A nanobody against a Eubacteriales EssD-like domain protein

A methionine in a loop of the target lies among a leucine, a tryptophan and a phenylalanine of the nanobody, where CDR2 and CDR3 meet. The target is a Type VII secretion system protein EssD-like domain-containing protein from Eubacteriales. Every structure here is modeled, and every statement about binding is a prediction from that model, not a measurement.

Target sequence: MGLFDLFKKKRNVSFAEIDSIEKAKEECRKGNLERMHIMSPIFGGSDDDSNILYVPVGINRIKEGYDDILADLVKQGKARSFDCTPEYKGNSAVPSKITITSGKDGVEVFKQTINVW

Starting nanobody: DVQLVESGGGLVQPGGSLRLSCAASGFTFHEQVMGWFRQAPGKEREFIGAISGDGGLTWYAYSEKGRFTISRDNSKNTLYLQMNSLRPEDTAVYYCAAAKSFSRSDWSYLYWGQGTLVTVSS

Numbering runs sequentially along each chain and follows no antibody scheme. The methionine is target M39, flanked by a strand, R80 to P86, and a polar loop, G44 to N51. Initially the binder's CDR2 lies along that strand and CDR3 meets the loop. Each round modifies the template, the best design so far.

The first round makes the binder replacement W59V, and predicted binding is far weaker. This CDR2 tryptophan rests against target I38, M39, N51 and F82, whereas the variant has no reliable placement. Valine is hydrophobic too, but probably too short to bridge loop and strand.

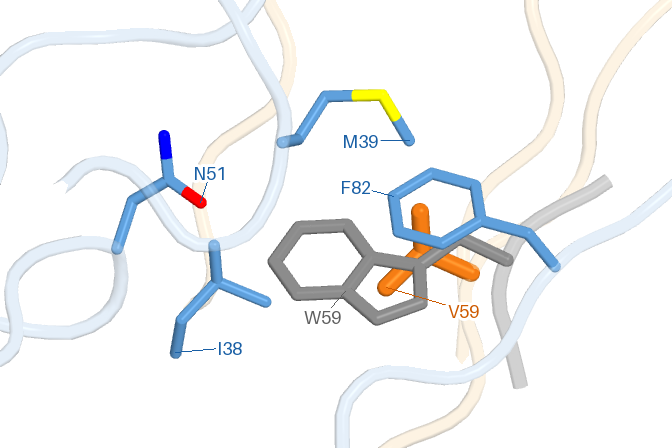
W59V, with the old side chain gray, the new one orange and target I38, M39, N51 and F82 blue. Only one of the repeated predictions is pictured each time, with dashes for its possible hydrogen bonds; the text goes by what most predictions agree on, which may be fewer bonds.

T58S with F102L scores far below the template. Binder T58 pairs its backbone with target R80 and F82, while F102 in CDR3 covers target M39, F43 and G44 and makes backbone hydrogen bonds to G44 and S46. No convincing complex emerges. Losing the flat ring may matter, but the two effects cannot be separated.

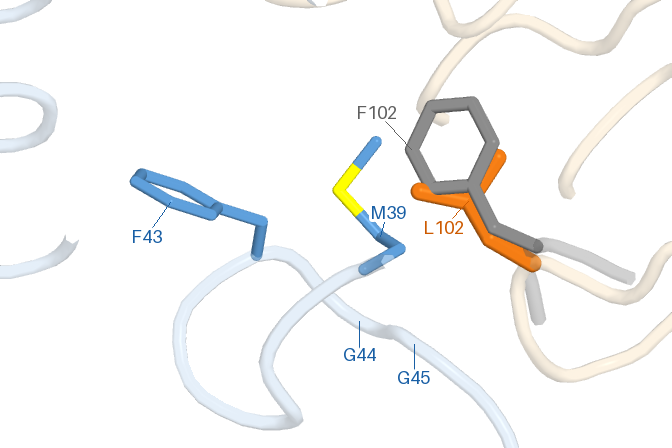
F102L beside target M39, F43, G44 and G45.

G55T with S101H is predicted to be beneficial and becomes the template. In CDR2, threonine trades the glycine's backbone hydrogen bond to target R80 for contact with V74 on a target helix. In CDR3, histidine lies against target S46, as serine did. Binder Y60 loses its backbone pairing with target F82. Added nonpolar contact could explain the net gain, though neither replacement is tested alone.

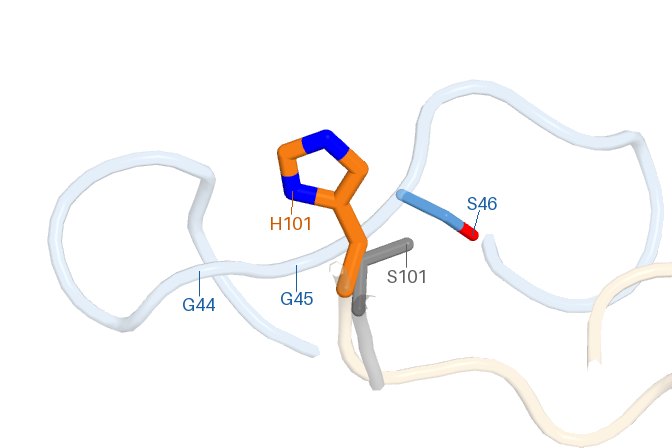
S101H beside target G44, G45 and S46.

The calculation strongly disfavors S103I with R104Y. In the template these CDR3 residues hydrogen-bond to target D48 and S50, respectively, and the variant cannot be placed with confidence. Isoleucine has no hydroxyl to offer the aspartate, which is plausibly part of the cost.

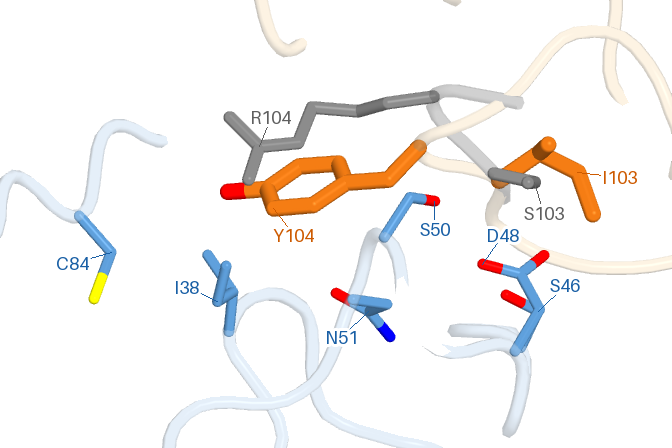
S103I and R104Y, laid onto the earlier design's pose, near target I38, S46, D48 and S50.

With L57S and F102R, predicted binding is much weaker. Both original side chains touch target M39 and F43, and the CDR2 leucine also reaches target R80 and S81. The model finds no dependable arrangement, perhaps because a small polar group and a charged one cover this hydrophobic patch poorly.

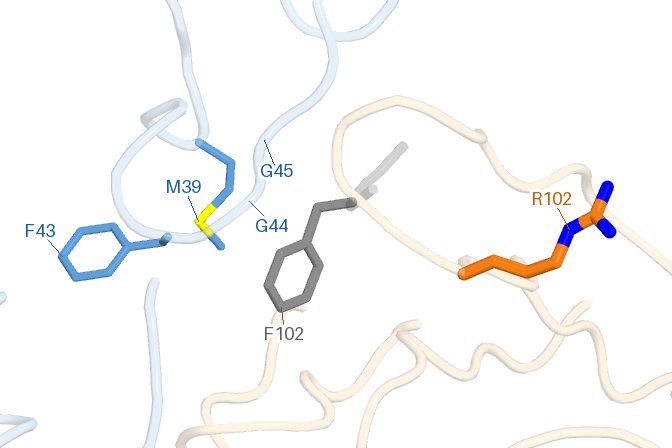
F102R, laid onto the earlier design's pose, near target M39, F43, G44 and G45.

R104L with W107S is predicted to be strongly deleterious. Binder R104 hydrogen-bonds to target S50, and W107, also in CDR3, leans on target D48. Leucine cannot make the arginine's side-chain bond and serine lacks the indole's surface, but without a trustworthy pose the cause stays open.

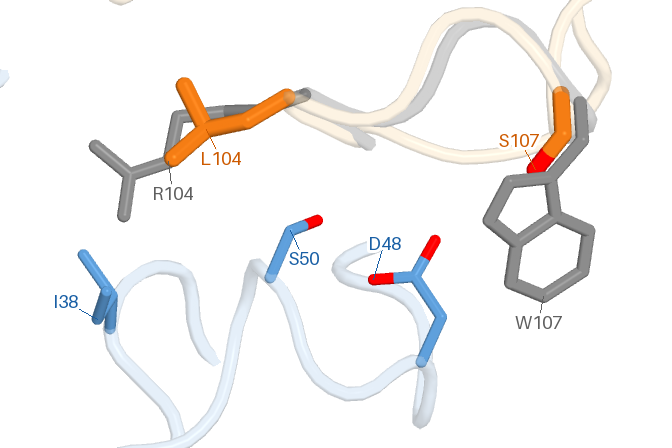
R104L and W107S with target I38, D48 and S50.

A99N with R104F scores far below the template. Binder A99 in CDR3 has no stable target contact, and the variant's position is uncertain. Phenylalanine cannot donate a hydrogen bond to the backbone of target S50 as arginine does, though the asparagine might equally disturb CDR3 from within.

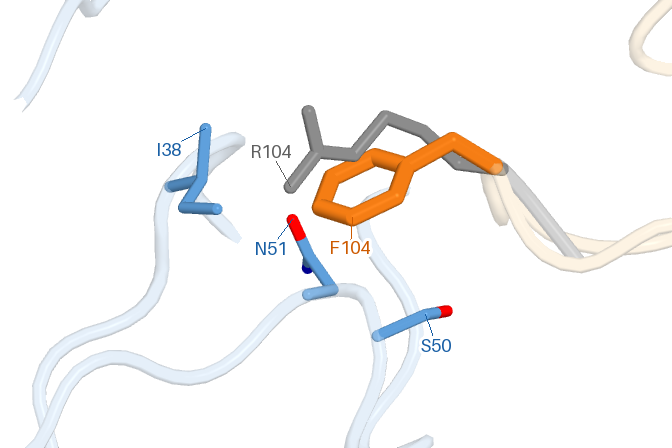
R104F near target I38, S50 and N51.

T55W makes predicted binding far weaker. Threonine touches target V74, while tryptophan spreads over target F43, A71, V74 and K75, and binder L57 gains target F82. The extra contacts do not explain the loss, unless accommodating the indole strains the fit.

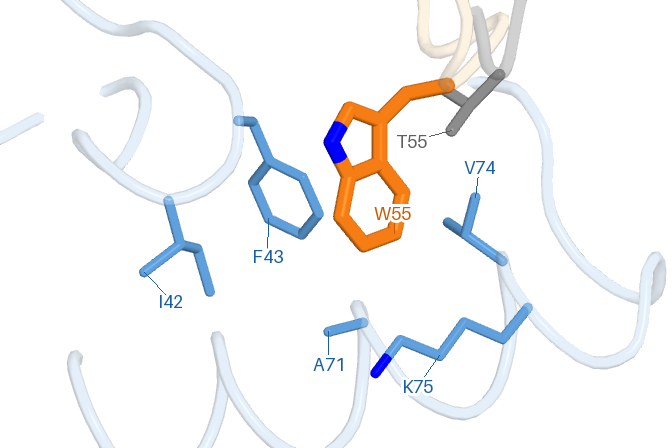
T55W among target I42, F43, A71, V74 and K75.

L57F is heavily disfavored by the calculation. Leucine fits between target M39 and F43 and the strand residues R80 and S81, but phenylalanine yields no well-defined complex. Hydrophobicity is preserved, so shape is the likelier problem.

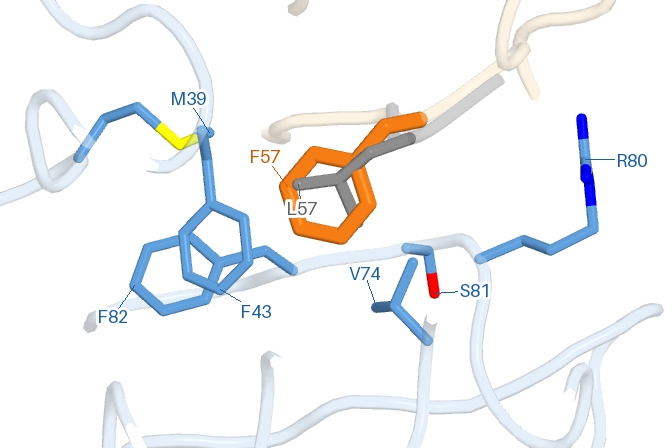
L57F with target M39, F43, V74 and R80 to F82.

For Q32Y with W107A, predicted binding is stronger, and both enter the template. Position 32 in CDR1 has no lasting target contact before or after, and alanine gives up the tryptophan's contact with target D48. A hydrogen bond to target S50 passes from binder S105 to S103. CDR3 may be settling differently, though the credit belongs to the pair.

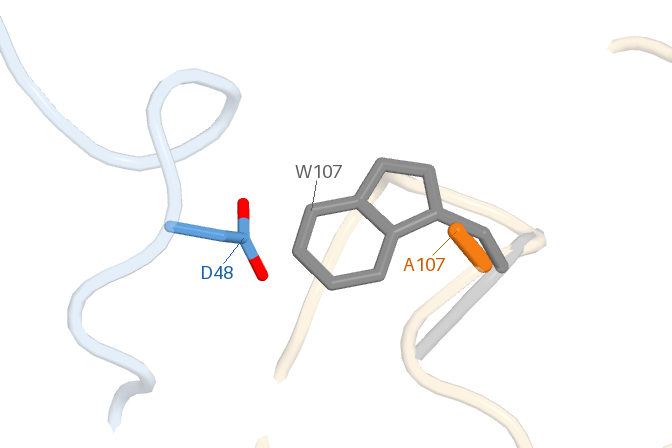
W107A beside target D48.

S103L is predicted to be highly deleterious. The serine now hydrogen-bonds to target D48 and S50, and the leucine variant has no credible pose. This single replacement suggests that the polar loop needs a small hydrogen-bonding partner here, consistent with the earlier isoleucine variant.

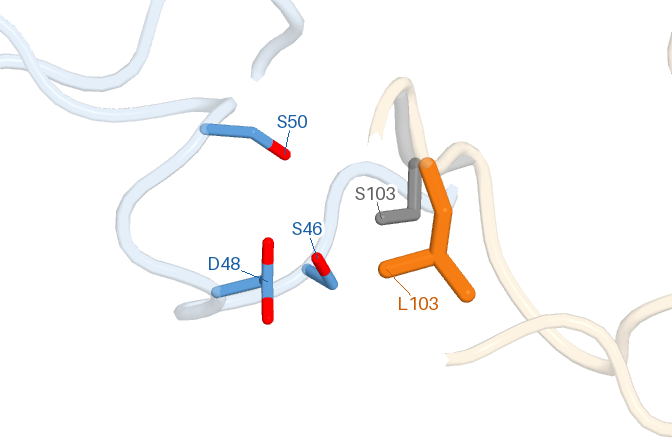
S103L near target S46, D48 and S50.

T55S with L57Y scores far below the template. Binder T55 touches target V74 and, in this template, bonds through its backbone to target R80, while L57 sits against target M39 and F43. The variant's placement is unresolved. Serine removes a methyl group, and tyrosine may share phenylalanine's difficulty at 57.

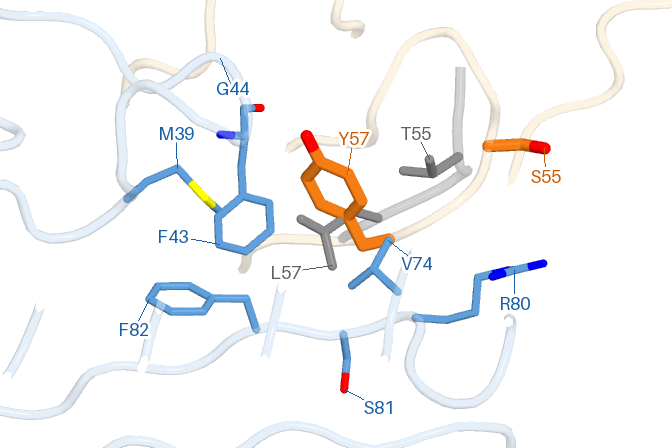
T55S and L57Y, laid onto the earlier design's pose, near target M39, F43, V74 and R80.

F102H is predicted to be neutral, so the template keeps phenylalanine. Histidine retains contact with target M39 and the backbone bonds to G44 and S46, but stops packing against F43 and G44. Elsewhere binder L57 gains target F82 and framework Y62 bonds to the backbone of target C84, while binder S103 and R104 release target S50. These shifts may roughly cancel.

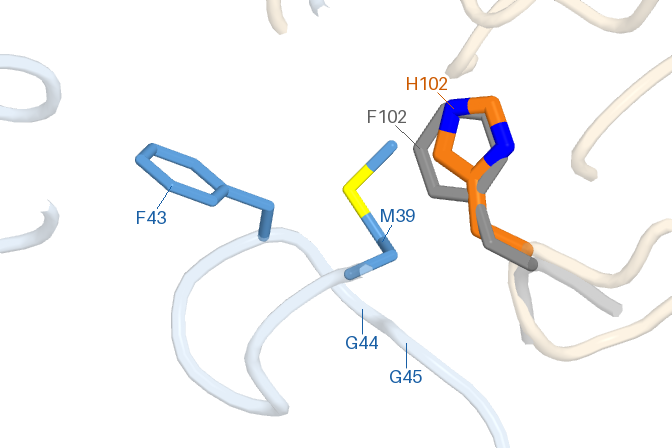
F102H beside target M39, F43, G44 and G45.

E31S is favored by the calculation and is carried forward. Neither side chain at this CDR1 position holds a target contact. Binder L57 gains target F82, Y62 bonds to the backbone of target C84, and R104 largely lets go of target S50. The effect looks indirect; removing a negative charge might help against a site containing aspartates.

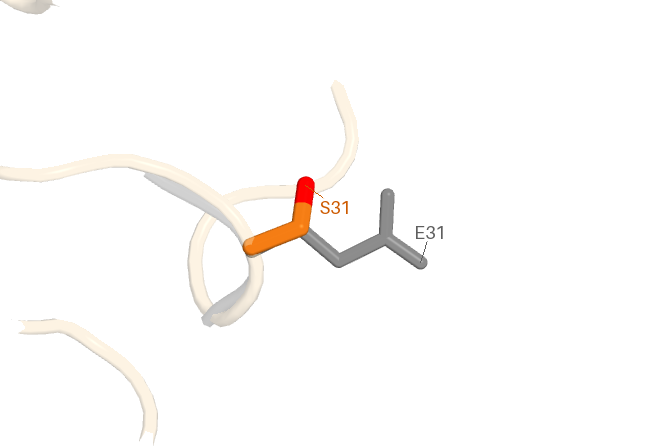
E31S, with no target residue close enough to be drawn.

Predicted binding is far weaker for G56Q with R104E. Binder G56 in CDR2 only grazes target R80, R104 now just brushes target S50, and the variant lacks a reliable pose, so contacts explain little. The CDR2 turn may need glycine's flexibility, or glutamate may be repelled by target D48.

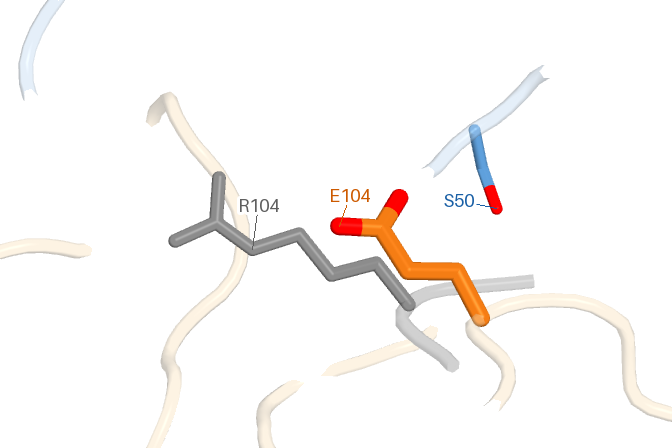
R104E near target S50.

T58R scores far below the template. Backbone pairing with target R80 and F82 survives, but the threonine's side-chain bond to the R80 backbone goes, as does the bond from binder Y62 to target C84. Arginine lies along target S81 with its charge close to R80, so repulsion probably adds to the cost.

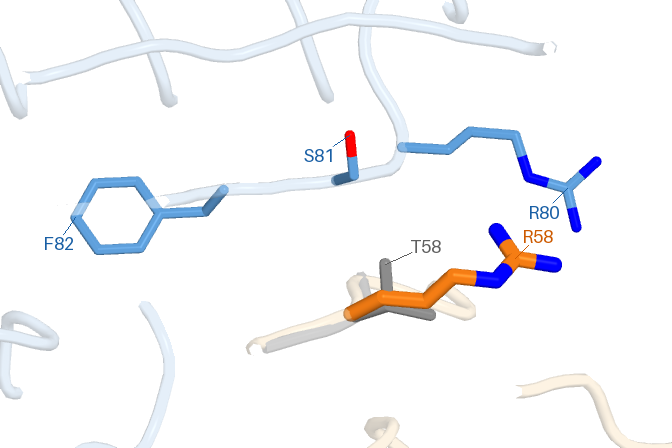
T58R beside target R80, S81 and F82.

T58W with R104Y is predicted to be severely deleterious. Tryptophan lacks the hydroxyl that bonds to the backbone of target R80, and tyrosine replaces an arginine at the fringe of target S50. No settled complex results, and either change could be responsible.

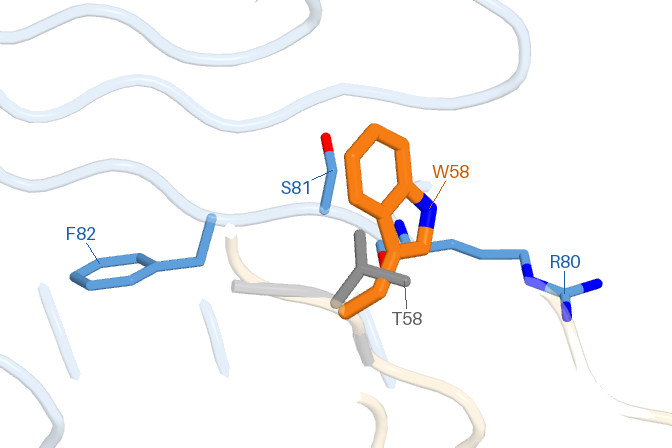
T58W beside target R80, S81 and F82.

L57F, made on the current template, is strongly disfavored by the calculation. This time a pose is available: the ring keeps the leucine's partners and adds target V74, while binder T55 loses V74. Binder H101 loses target S46 and S103 its bond to target S50, although binder Y62, K65 and R104 gain contacts. The larger ring seems to displace its neighbors.

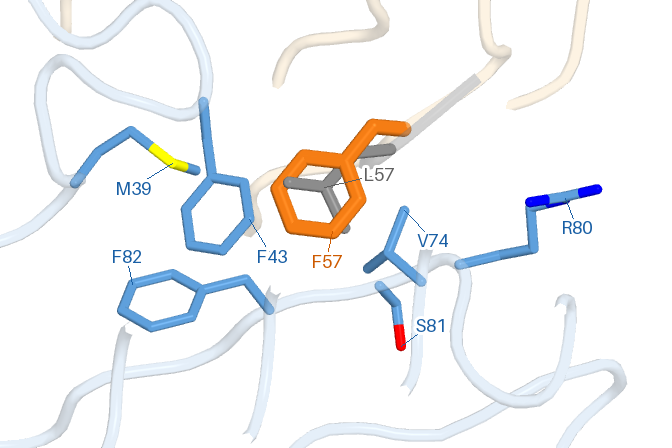
L57F among target M39, F43, V74 and R80 to F82.

With T55R and F102M, predicted binding is much weaker. Arginine still touches target V74. Methionine keeps the backbone bonds and contact with target M39 and G44 but misses F43, and binder S103 loses target S50. Since F102H tolerates similar losses, a flexible chain at 102 or a positive charge near target R80 may be the greater problem.

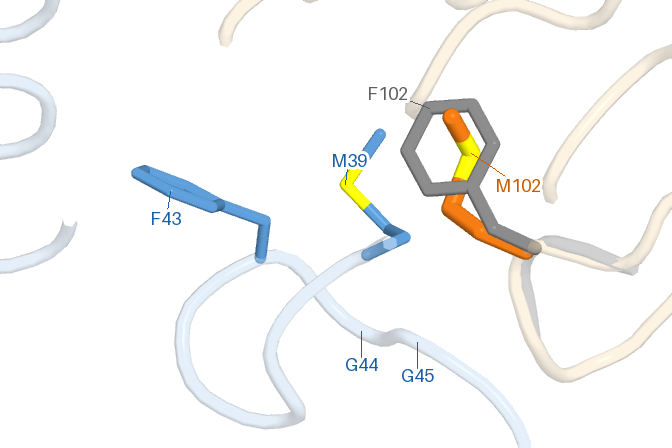
F102M beside target M39, F43, G44 and G45.

The best design of the series carries E31S, Q32Y, G55T, S101H and W107A. It scores far above the start, and its interface is modeled with confidence.

Final sequence: DVQLVESGGGLVQPGGSLRLSCAASGFTFHSYVMGWFRQAPGKEREFIGAISGDTGLTWYAYSEKGRFTISRDNSKNTLYLQMNSLRPEDTAVYYCAAAKHFSRSDASYLYWGQGTLVTVSS

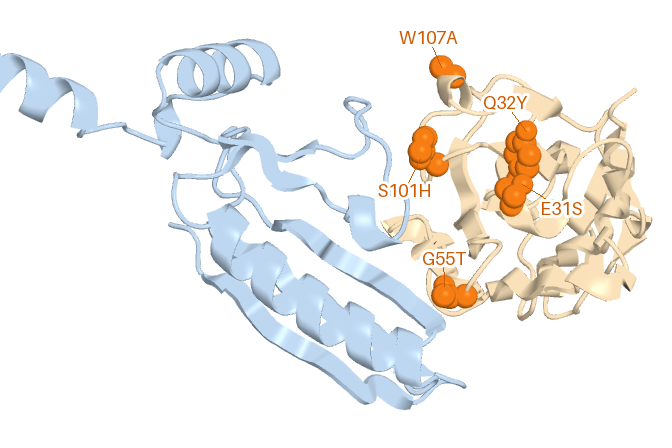
The final complex, with the target pale blue, the binder pale orange and side chains that differ from the start as orange spheres.

The predictions favor a binder that pairs with the target strand, covers the hydrophobic patch around target M39 and offers hydroxyls to the polar loop. On the binder, that means threonine at 58 against the strand, with Y62 farther along it, and leucine at 57, tryptophan at 59 and a flat ring, phenylalanine or histidine, at 102 over the patch. Serines at 103 and 108 meet target D48. Serine is favored over glutamate at binder 31, while T55 with H101 and Y32 with A107 are supported only as pairs.

The calculation disfavors an aromatic ring at binder 57, valine at 59, tryptophan at 55, arginine at 58 and a bulky hydrophobic group at 103. Every variant replacing binder R104 also scores far lower, though none changes it alone. At this site, predicted binding appears to depend more on side chains that fit than on larger ones that touch more of the target.